Client: Which surface of the target does the binder cover? The target is an archaeal dinitrogenase iron-molybdenum cofactor biosynthesis domain-containing protein, or possibly one domain of it.

Target sequence: MRVKIAIPVKDNEGLESVISDVFSRAKYFFIGELEKERLVESSIIENEYTSLEYGAGPLVIKMLKDKGVKVVATREIGMGASSLLKSYGIKRIQASEGTTVKELIKLIQREL

Starting minibinder, 91 residues: SVRRELLEMIARAERNPEKEPEILEEMFEYADEVLEEESGELSSSEEEILEEFREIVEEMLMLMKEEGRNSEFVKEIIRIYYRQLRALLLQ

A model of the two together, with the target as the first chain:
Amino acid sequence: MRVKIAIPVKDNEGLESVISDVFSRAKYFFIGELEKERLVESSIIENEYTSLEYGAGPLVIKMLKDKGVKVVATREIGMGASSLLKSYGIKRIQASEGTTVKELIKLIQREL
Amino acid sequence: SVRRELLEMIARAERNPEKEPEILEEMFEYADEVLEEESGELSSSEEEILEEFREIVEEMLMLMKEEGRNSEFVKEIIRIYYRQLRALLLQ
């Protein structure tokens, strides 16, 4: 069973990328596919909505839903984004500051 | 009360689709006005509720501007956000 995940990240350093403090206006998203206990595909994309003053939440979440994302790891998020993730059936995993993608993949795998 | 006034505006917006953006702007301005002019009368909890209310309403307005209010995507998000706004005001 493959599960597509997304992680908002501060930089484009692959597995060493660090989780972003923000979700909807993160500079990048790490997108990965997990199969059993391994990462089978991944990429980092630029967030085209990073500069929006308002309204980024629905647009980012639509983008992630359209990509088939089922799990996100986030720091803090607003109530609007949290509600949208829930409404779209996207599981959210709370992450700590400074956590890398590599560490978050392990956390996500435990929560599945 | 402030919460009752905002709940009435939400109901009015839902009843009046043609005026929805204008009513949402009224909600934003009212919440903004309360936060600026009546902050000393608000608890921390009330302040947080109004700040989140204002933020969500502005997201609704921007989404309508960027994507057009008639798209099925925008309509779906707006319905979800109305539920959230009511939940904020009724807690």

Consultant: It covers a largely nonpolar patch formed by two target helices and a loop. One helix presents P58, L59 and K62, the other presents M79, G80, S83, L84, S87 and Y88, and the loop adds Y54. The binder lays its third and fourth helices across them. All structures here are computed rather than measured, as is every verdict on whether a mutation strengthens, weakens or maintains binding. Each candidate is compared with the parent, the best design up to that point.

Client: What does Y81K do to the binder?

Consultant: Predicted binding is reduced. In the parent, this fourth-helix tyrosine rests against target P58, G80 and L84. With lysine, the binder cannot be placed reliably. A flexible, charged chain is probably a poor substitute for a broad ring on such a nonpolar surface.

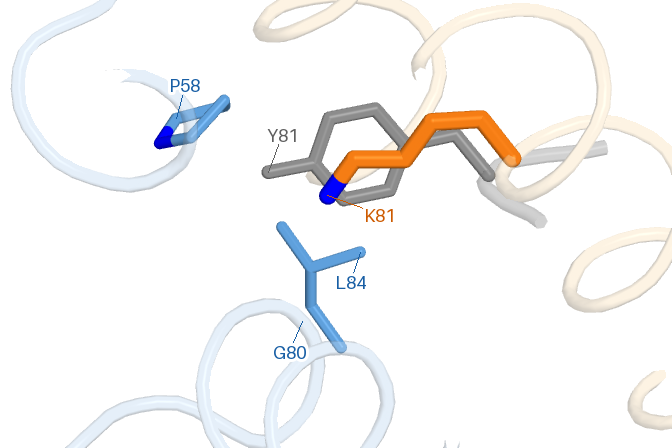
Binder mutation Y81K beside target P58, G80 and L84, with the old side chain gray, the new one orange and target residues blue. Dashes in these pictures mark polar contacts in a single prediction; only those that persist from model to model count as bonds in the text.

Client: And Y81P at the same position?

Consultant: It is also inferior by the score, with no dependable bound arrangement. Proline lacks the ring's reach toward target P58, G80 and L84, and it has no backbone NH to support the helix. Either could be responsible. Y81 stays.

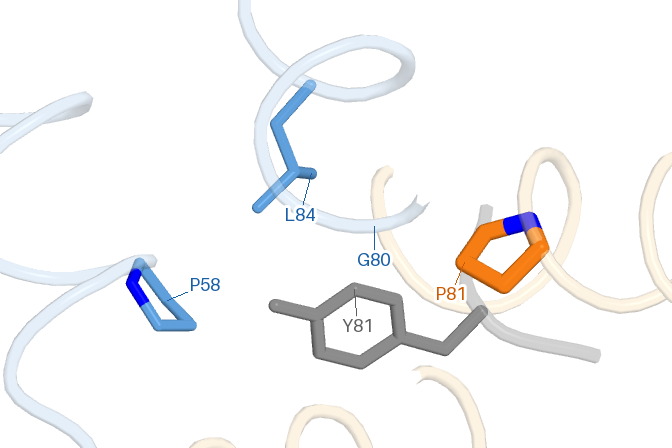
Binder mutation Y81P with target P58, G80 and L84.

Client: How does E52D fare together with E76R?

Consultant: The pair reduces predicted binding. Binder E52, in the third helix, lies against target M79, while binder E76, in the fourth, meets target Y88. The candidate's placement is uncertain. Shortening one side chain or reversing the other's charge might disturb those contacts, but the effects cannot be separated.

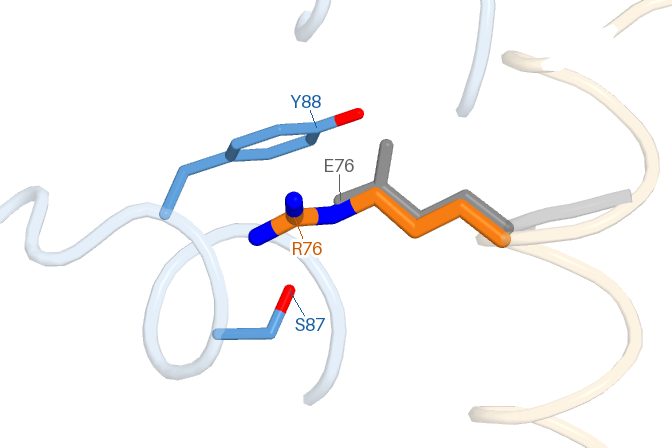
Binder mutation E76R with target S87 and Y88.

Client: What about A87E?

Consultant: Predicted binding is essentially unchanged. This position in the binder's fourth helix makes no consistent contact as either alanine or glutamate, which may be why it accepts a charge. A hydrogen bond appears between binder R83 and target S87, without clear benefit, and the mutation is not kept.

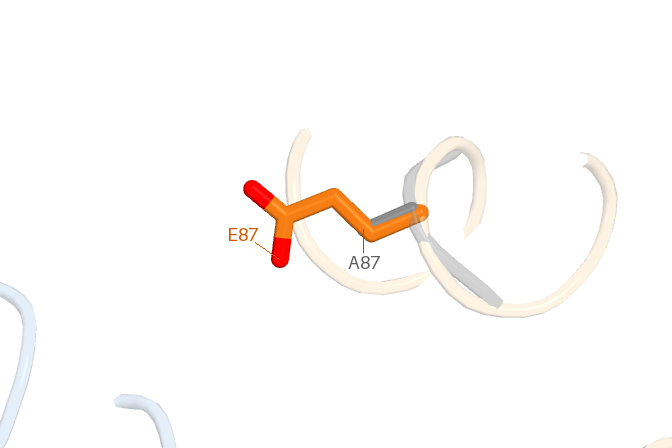
Binder mutation A87E, with the old binder overlaid on the new pose and no target residue near enough to draw.

Client: What happens with I80D?

Consultant: Predicted binding is reduced. The isoleucine, in the binder's fourth helix, sits against target L84 and S87, and the aspartate version finds no convincing fit. Burying a carboxylate beside a leucine would strip away its water with little compensation, a likely cost here.

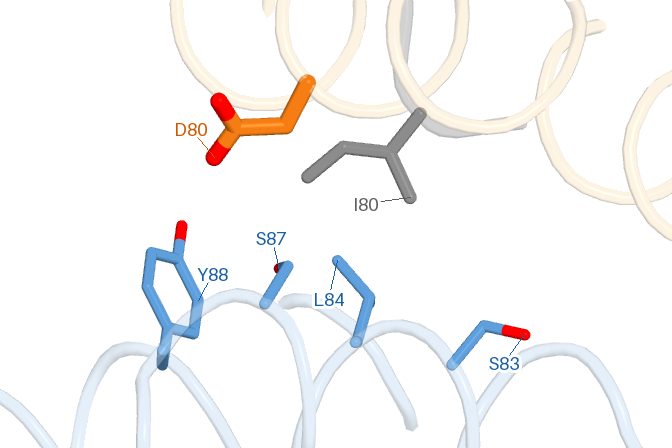
Binder mutation I80D with target S83, L84, S87 and Y88.

Client: Suppose the third helix takes both E58L and L63F?

Consultant: That candidate is inferior to the parent by the score. Binder E58 only grazes target Y54, whereas binder L63 leans on target P58. The new complex is too uncertain for its contacts to be read. Phenylalanine may crowd the proline, though the E58L mutation could also be responsible.

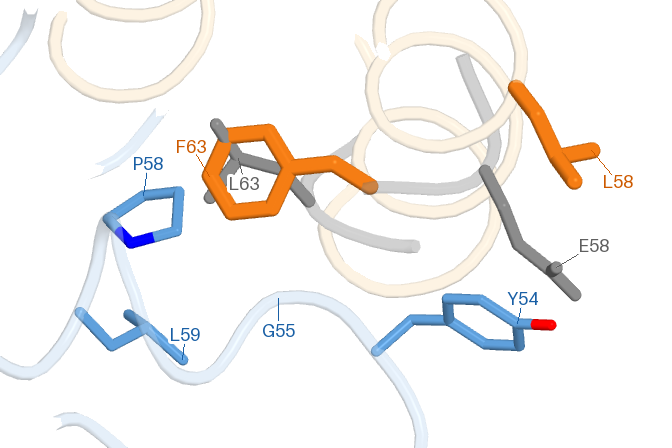
Binder mutations L63F and E58L with target Y54, G55, P58 and L59.

Client: What does E66M do?

Consultant: Predicted binding is greatly improved. The glutamate, in the binder's third helix, has no lasting contact, but methionine reaches target L59. A flexible nonpolar chain can mold itself around a leucine, which plausibly explains much of the gain. Elsewhere, binder E55 now touches target G78 and hydrogen-bonds to the backbone of target M79, and binder K65 meets target Y54. This candidate becomes the parent.

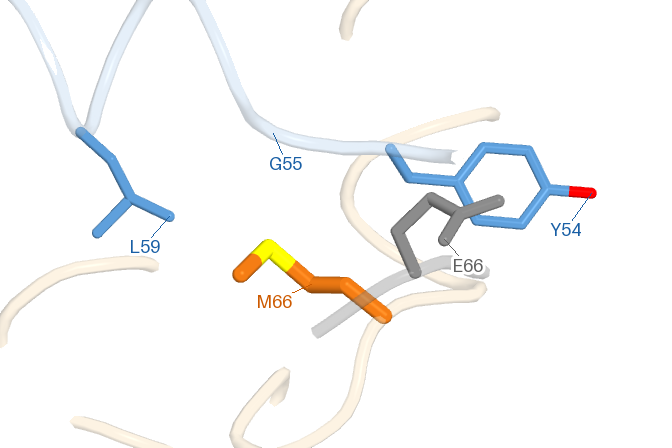
Binder mutation E66M with target Y54, G55 and L59, the old binder overlaid on the new pose.

Client: How does I77F compare with that parent?

Consultant: Its predicted binding is reduced. The isoleucine, in the binder's fourth helix, nestles among target P58, L84 and Y88. With phenylalanine the binder sits differently, and the ring meets target G55 and L59 instead. This suggests the original space is too tight for a ring, so I77 is retained.

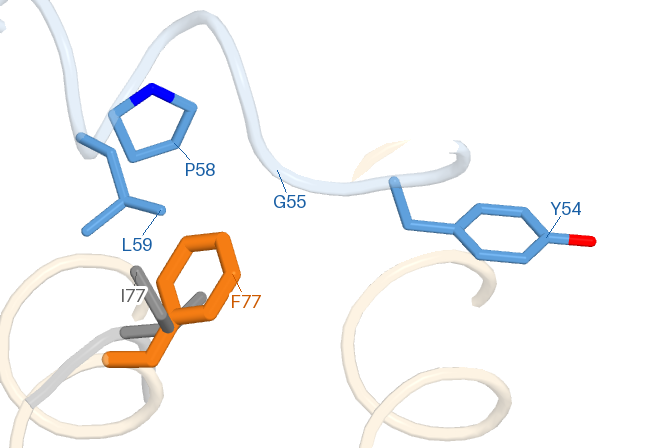
Binder mutation I77F with target Y54, G55, P58 and L59, the old binder overlaid on the new pose.

Client: And E52R combined with Y81F?

Consultant: Predicted binding is sharply reduced. In the parent, binder E52 touches target M79, and binder Y81 covers target G80 and L84. No trustworthy complex emerges after the mutations. Phenylalanine keeps the ring and loses only the hydroxyl, while arginine reverses a charge. The latter looks more drastic, but neither is isolated.

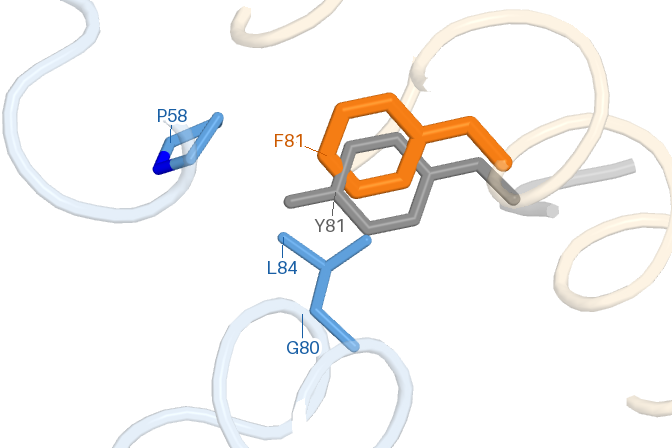
Binder mutation Y81F with target P58, G80 and L84.

Client: What comes of K65M with Q84R?

Consultant: By the score, it is far inferior. Binder K65 lies along target Y54, and binder Q84, in the fourth helix, lies against target S83. The candidate has no well-defined position on the target. Arginine may be awkward so close to the target helix, but the lost lysine could matter too.

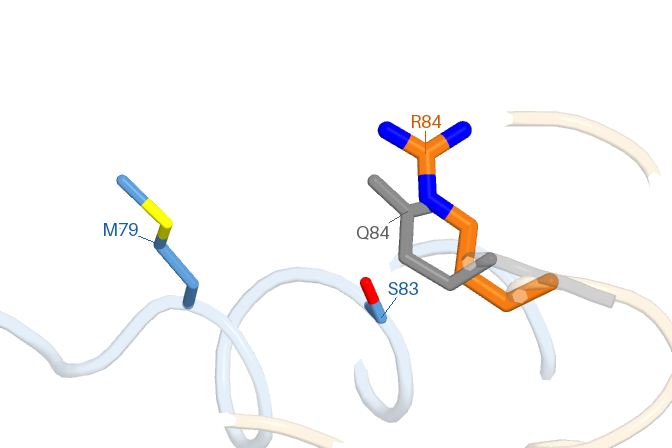
Binder mutation Q84R with target M79 and S83.

Client: How about I80W?

Consultant: Predicted binding is strongly reduced, and the binder's placement becomes unreliable. Tryptophan is nonpolar enough for target L84, but is probably too bulky where isoleucine fits against that residue and target S87. Together with I80D, this suggests a need for both moderate size and nonpolar character.

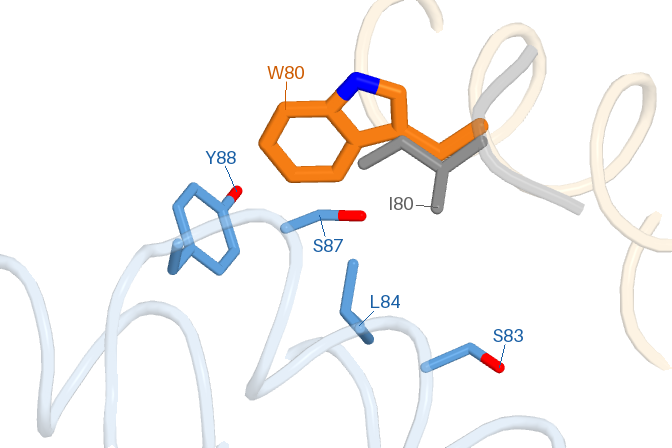
Binder mutation I80W with target S83, L84, S87 and Y88.

Client: What do I56M and M62Q do together?

Consultant: They improve predicted binding. Both lie in the binder's third helix. I56 touches target M79, and the longer methionine reaches target G80 as well, perhaps because glycine leaves room to approach the backbone. Binder Q62 keeps the contact with target Y54 that M62 makes.

Other contacts shift. Binder E58 meets target Y54, binder L63 gains target L59, and binder M66 gains target L52. Meanwhile, binder E55 loses target G78 and M79, and binder K65 leaves target Y54. Neither mutation can take sole credit, and both pass into the new parent.

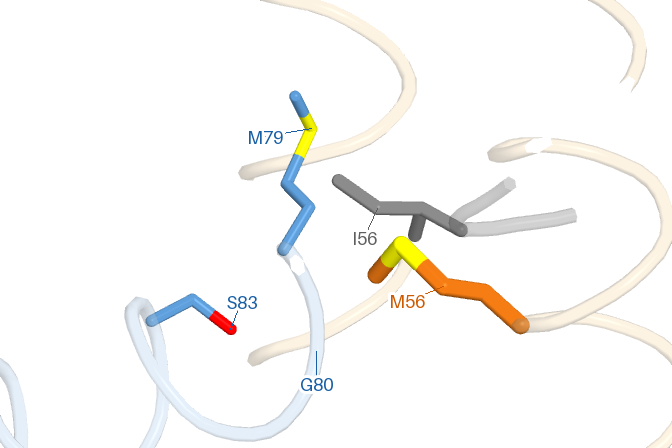
Binder mutation I56M with target M79, G80 and S83.

Client: What is the result of M56H, E76Y and Q84F?

Consultant: A large reduction in predicted binding. Binder M56 covers target M79 and G80, but histidine merely brushes G80. Binder Y76 still touches target Y88, yet trades glutamate's hydrogen bond to it for contact with target S87 and a hydrogen bond to that serine's backbone. Binder F84 keeps target M79 but loses target S83.

Binder E59 gains target G55, while binder Y81 loses target G80 and binder L88 loses target M79. Thinner coverage around target M79 and G80 is a plausible cause, though no single mutation can be blamed. The parent stands.

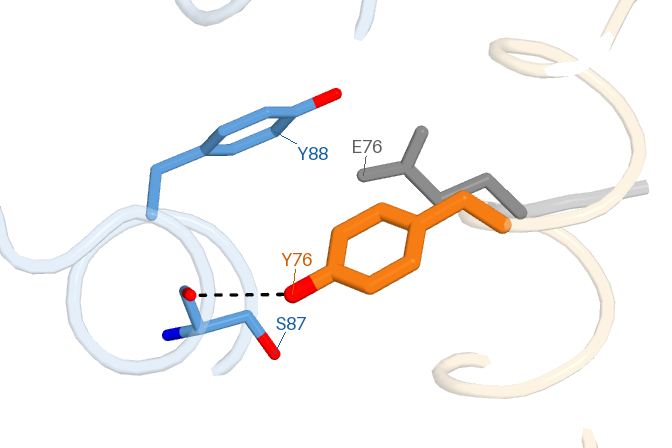
Binder mutation E76Y with target S87 and Y88.

Client: And E58Q on its own?

Consultant: It is superior by the score and becomes the parent. Glutamate and glutamine both rest against target Y54, so the contacts do not explain the gain. A neutral amide may be easier to hold beside the ring than a carboxylate. Removing the charge is no guarantee, since the candidate with E58L and L63F loses ground.

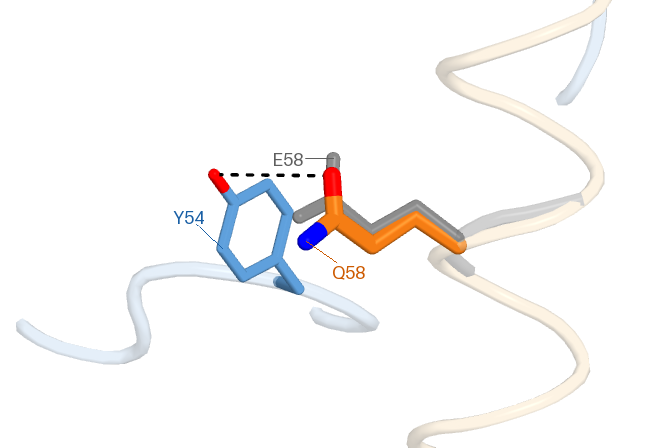
Binder mutation E58Q with target Y54.

Client: What about E59D, I77V and L88F together?

Consultant: Predicted binding is improved. In the binder's third helix, E59 touches target G55. The shorter aspartate keeps that contact, hydrogen-bonds to the glycine's backbone and also meets target P58. In the binder's fourth helix, V77 keeps isoleucine's contacts with target P58 and L84, and F88 lies against target M79 as leucine does. Binder F73 loses target L59.

The new hydrogen bond is an appealing explanation, but a smaller valine or a ring against methionine could also help. All three mutations are carried forward.

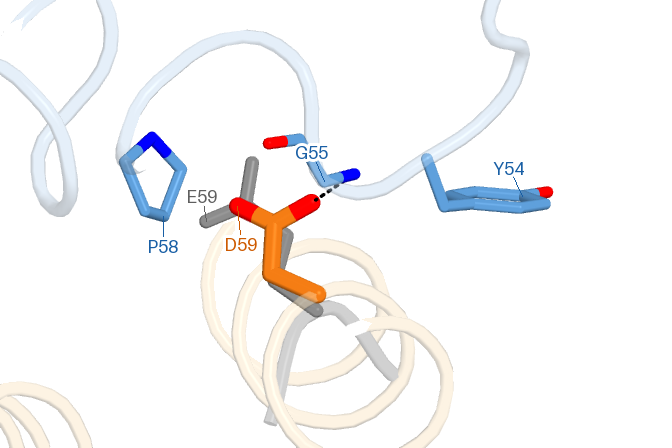
Binder mutation E59D with target Y54, G55 and P58.

Client: What does S39G do?

Consultant: It leaves predicted binding about the same. The position is in the binder's second helix, and neither residue holds a contact with the target. Binder F73 regains target L59 to no evident advantage, so the parent is kept.

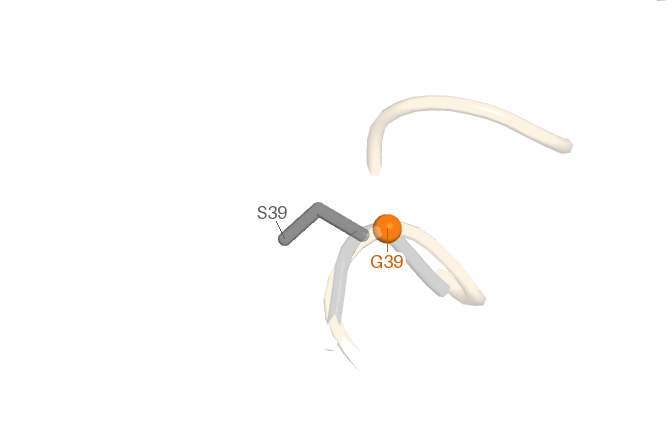
Binder mutation S39G, with no target residue near enough to draw.

Client: Which design is best overall?

Consultant: The one carrying I56M, E58Q, E59D, M62Q, E66M, I77V and L88F. Its predicted binding is greatly improved over the start, and its interface is modelled with confidence.

Final sequence: SVRRELLEMIARAERNPEKEPEILEEMFEYADEVLEEESGELSSSEEEILEEFREMVQDMLQLMKMEGRNSEFVKEVIRIYYRQLRAFLLQ

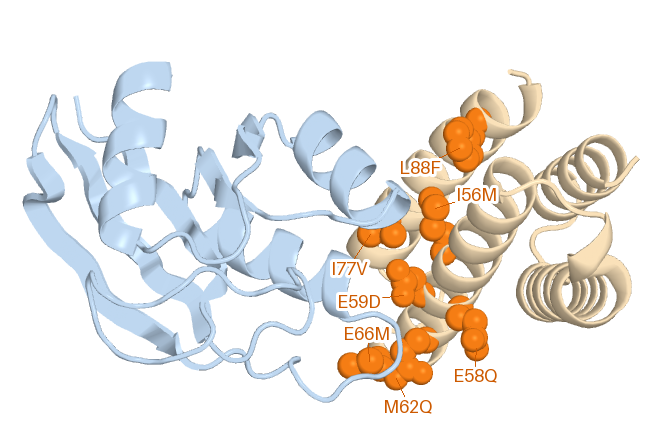
The whole final complex, with the target pale blue, the binder pale orange and side chains that differ from the start as orange spheres.

Client: So what does this target want from a binder?

Consultant: The predictions favor a nonpolar center with well-matched side chains. Binder L63, F73 and V77 gather around target P58, while V77, I80 and Y81 cover target L84. Positions 77 and 80 seem to need compact branched residues, and tyrosine is the best-supported choice at 81. Methionine at binder 66, reaching target L52 and L59, gives the clearest single gain. Binder M56 and F88 cover target M79, though each arrives with other mutations.

Around that center, the predictions favor polar residues. Binder Q58 and Q62 flank target Y54, and binder Q84 rests against target M79 and S83. Binder D59 and E52 hydrogen-bond to the target backbone at G55 and M79, respectively. Binder E76 hydrogen-bonds to target Y88, binder R83 does so to target S87, and binder E55 forms a salt bridge with target R25.

The predictions argue against phenylalanine at binder 77, aspartate or tryptophan at 80, and lysine or proline at 81. Replacing binder E52, E76 or Q84 also looks risky, although that evidence comes only from combined mutations.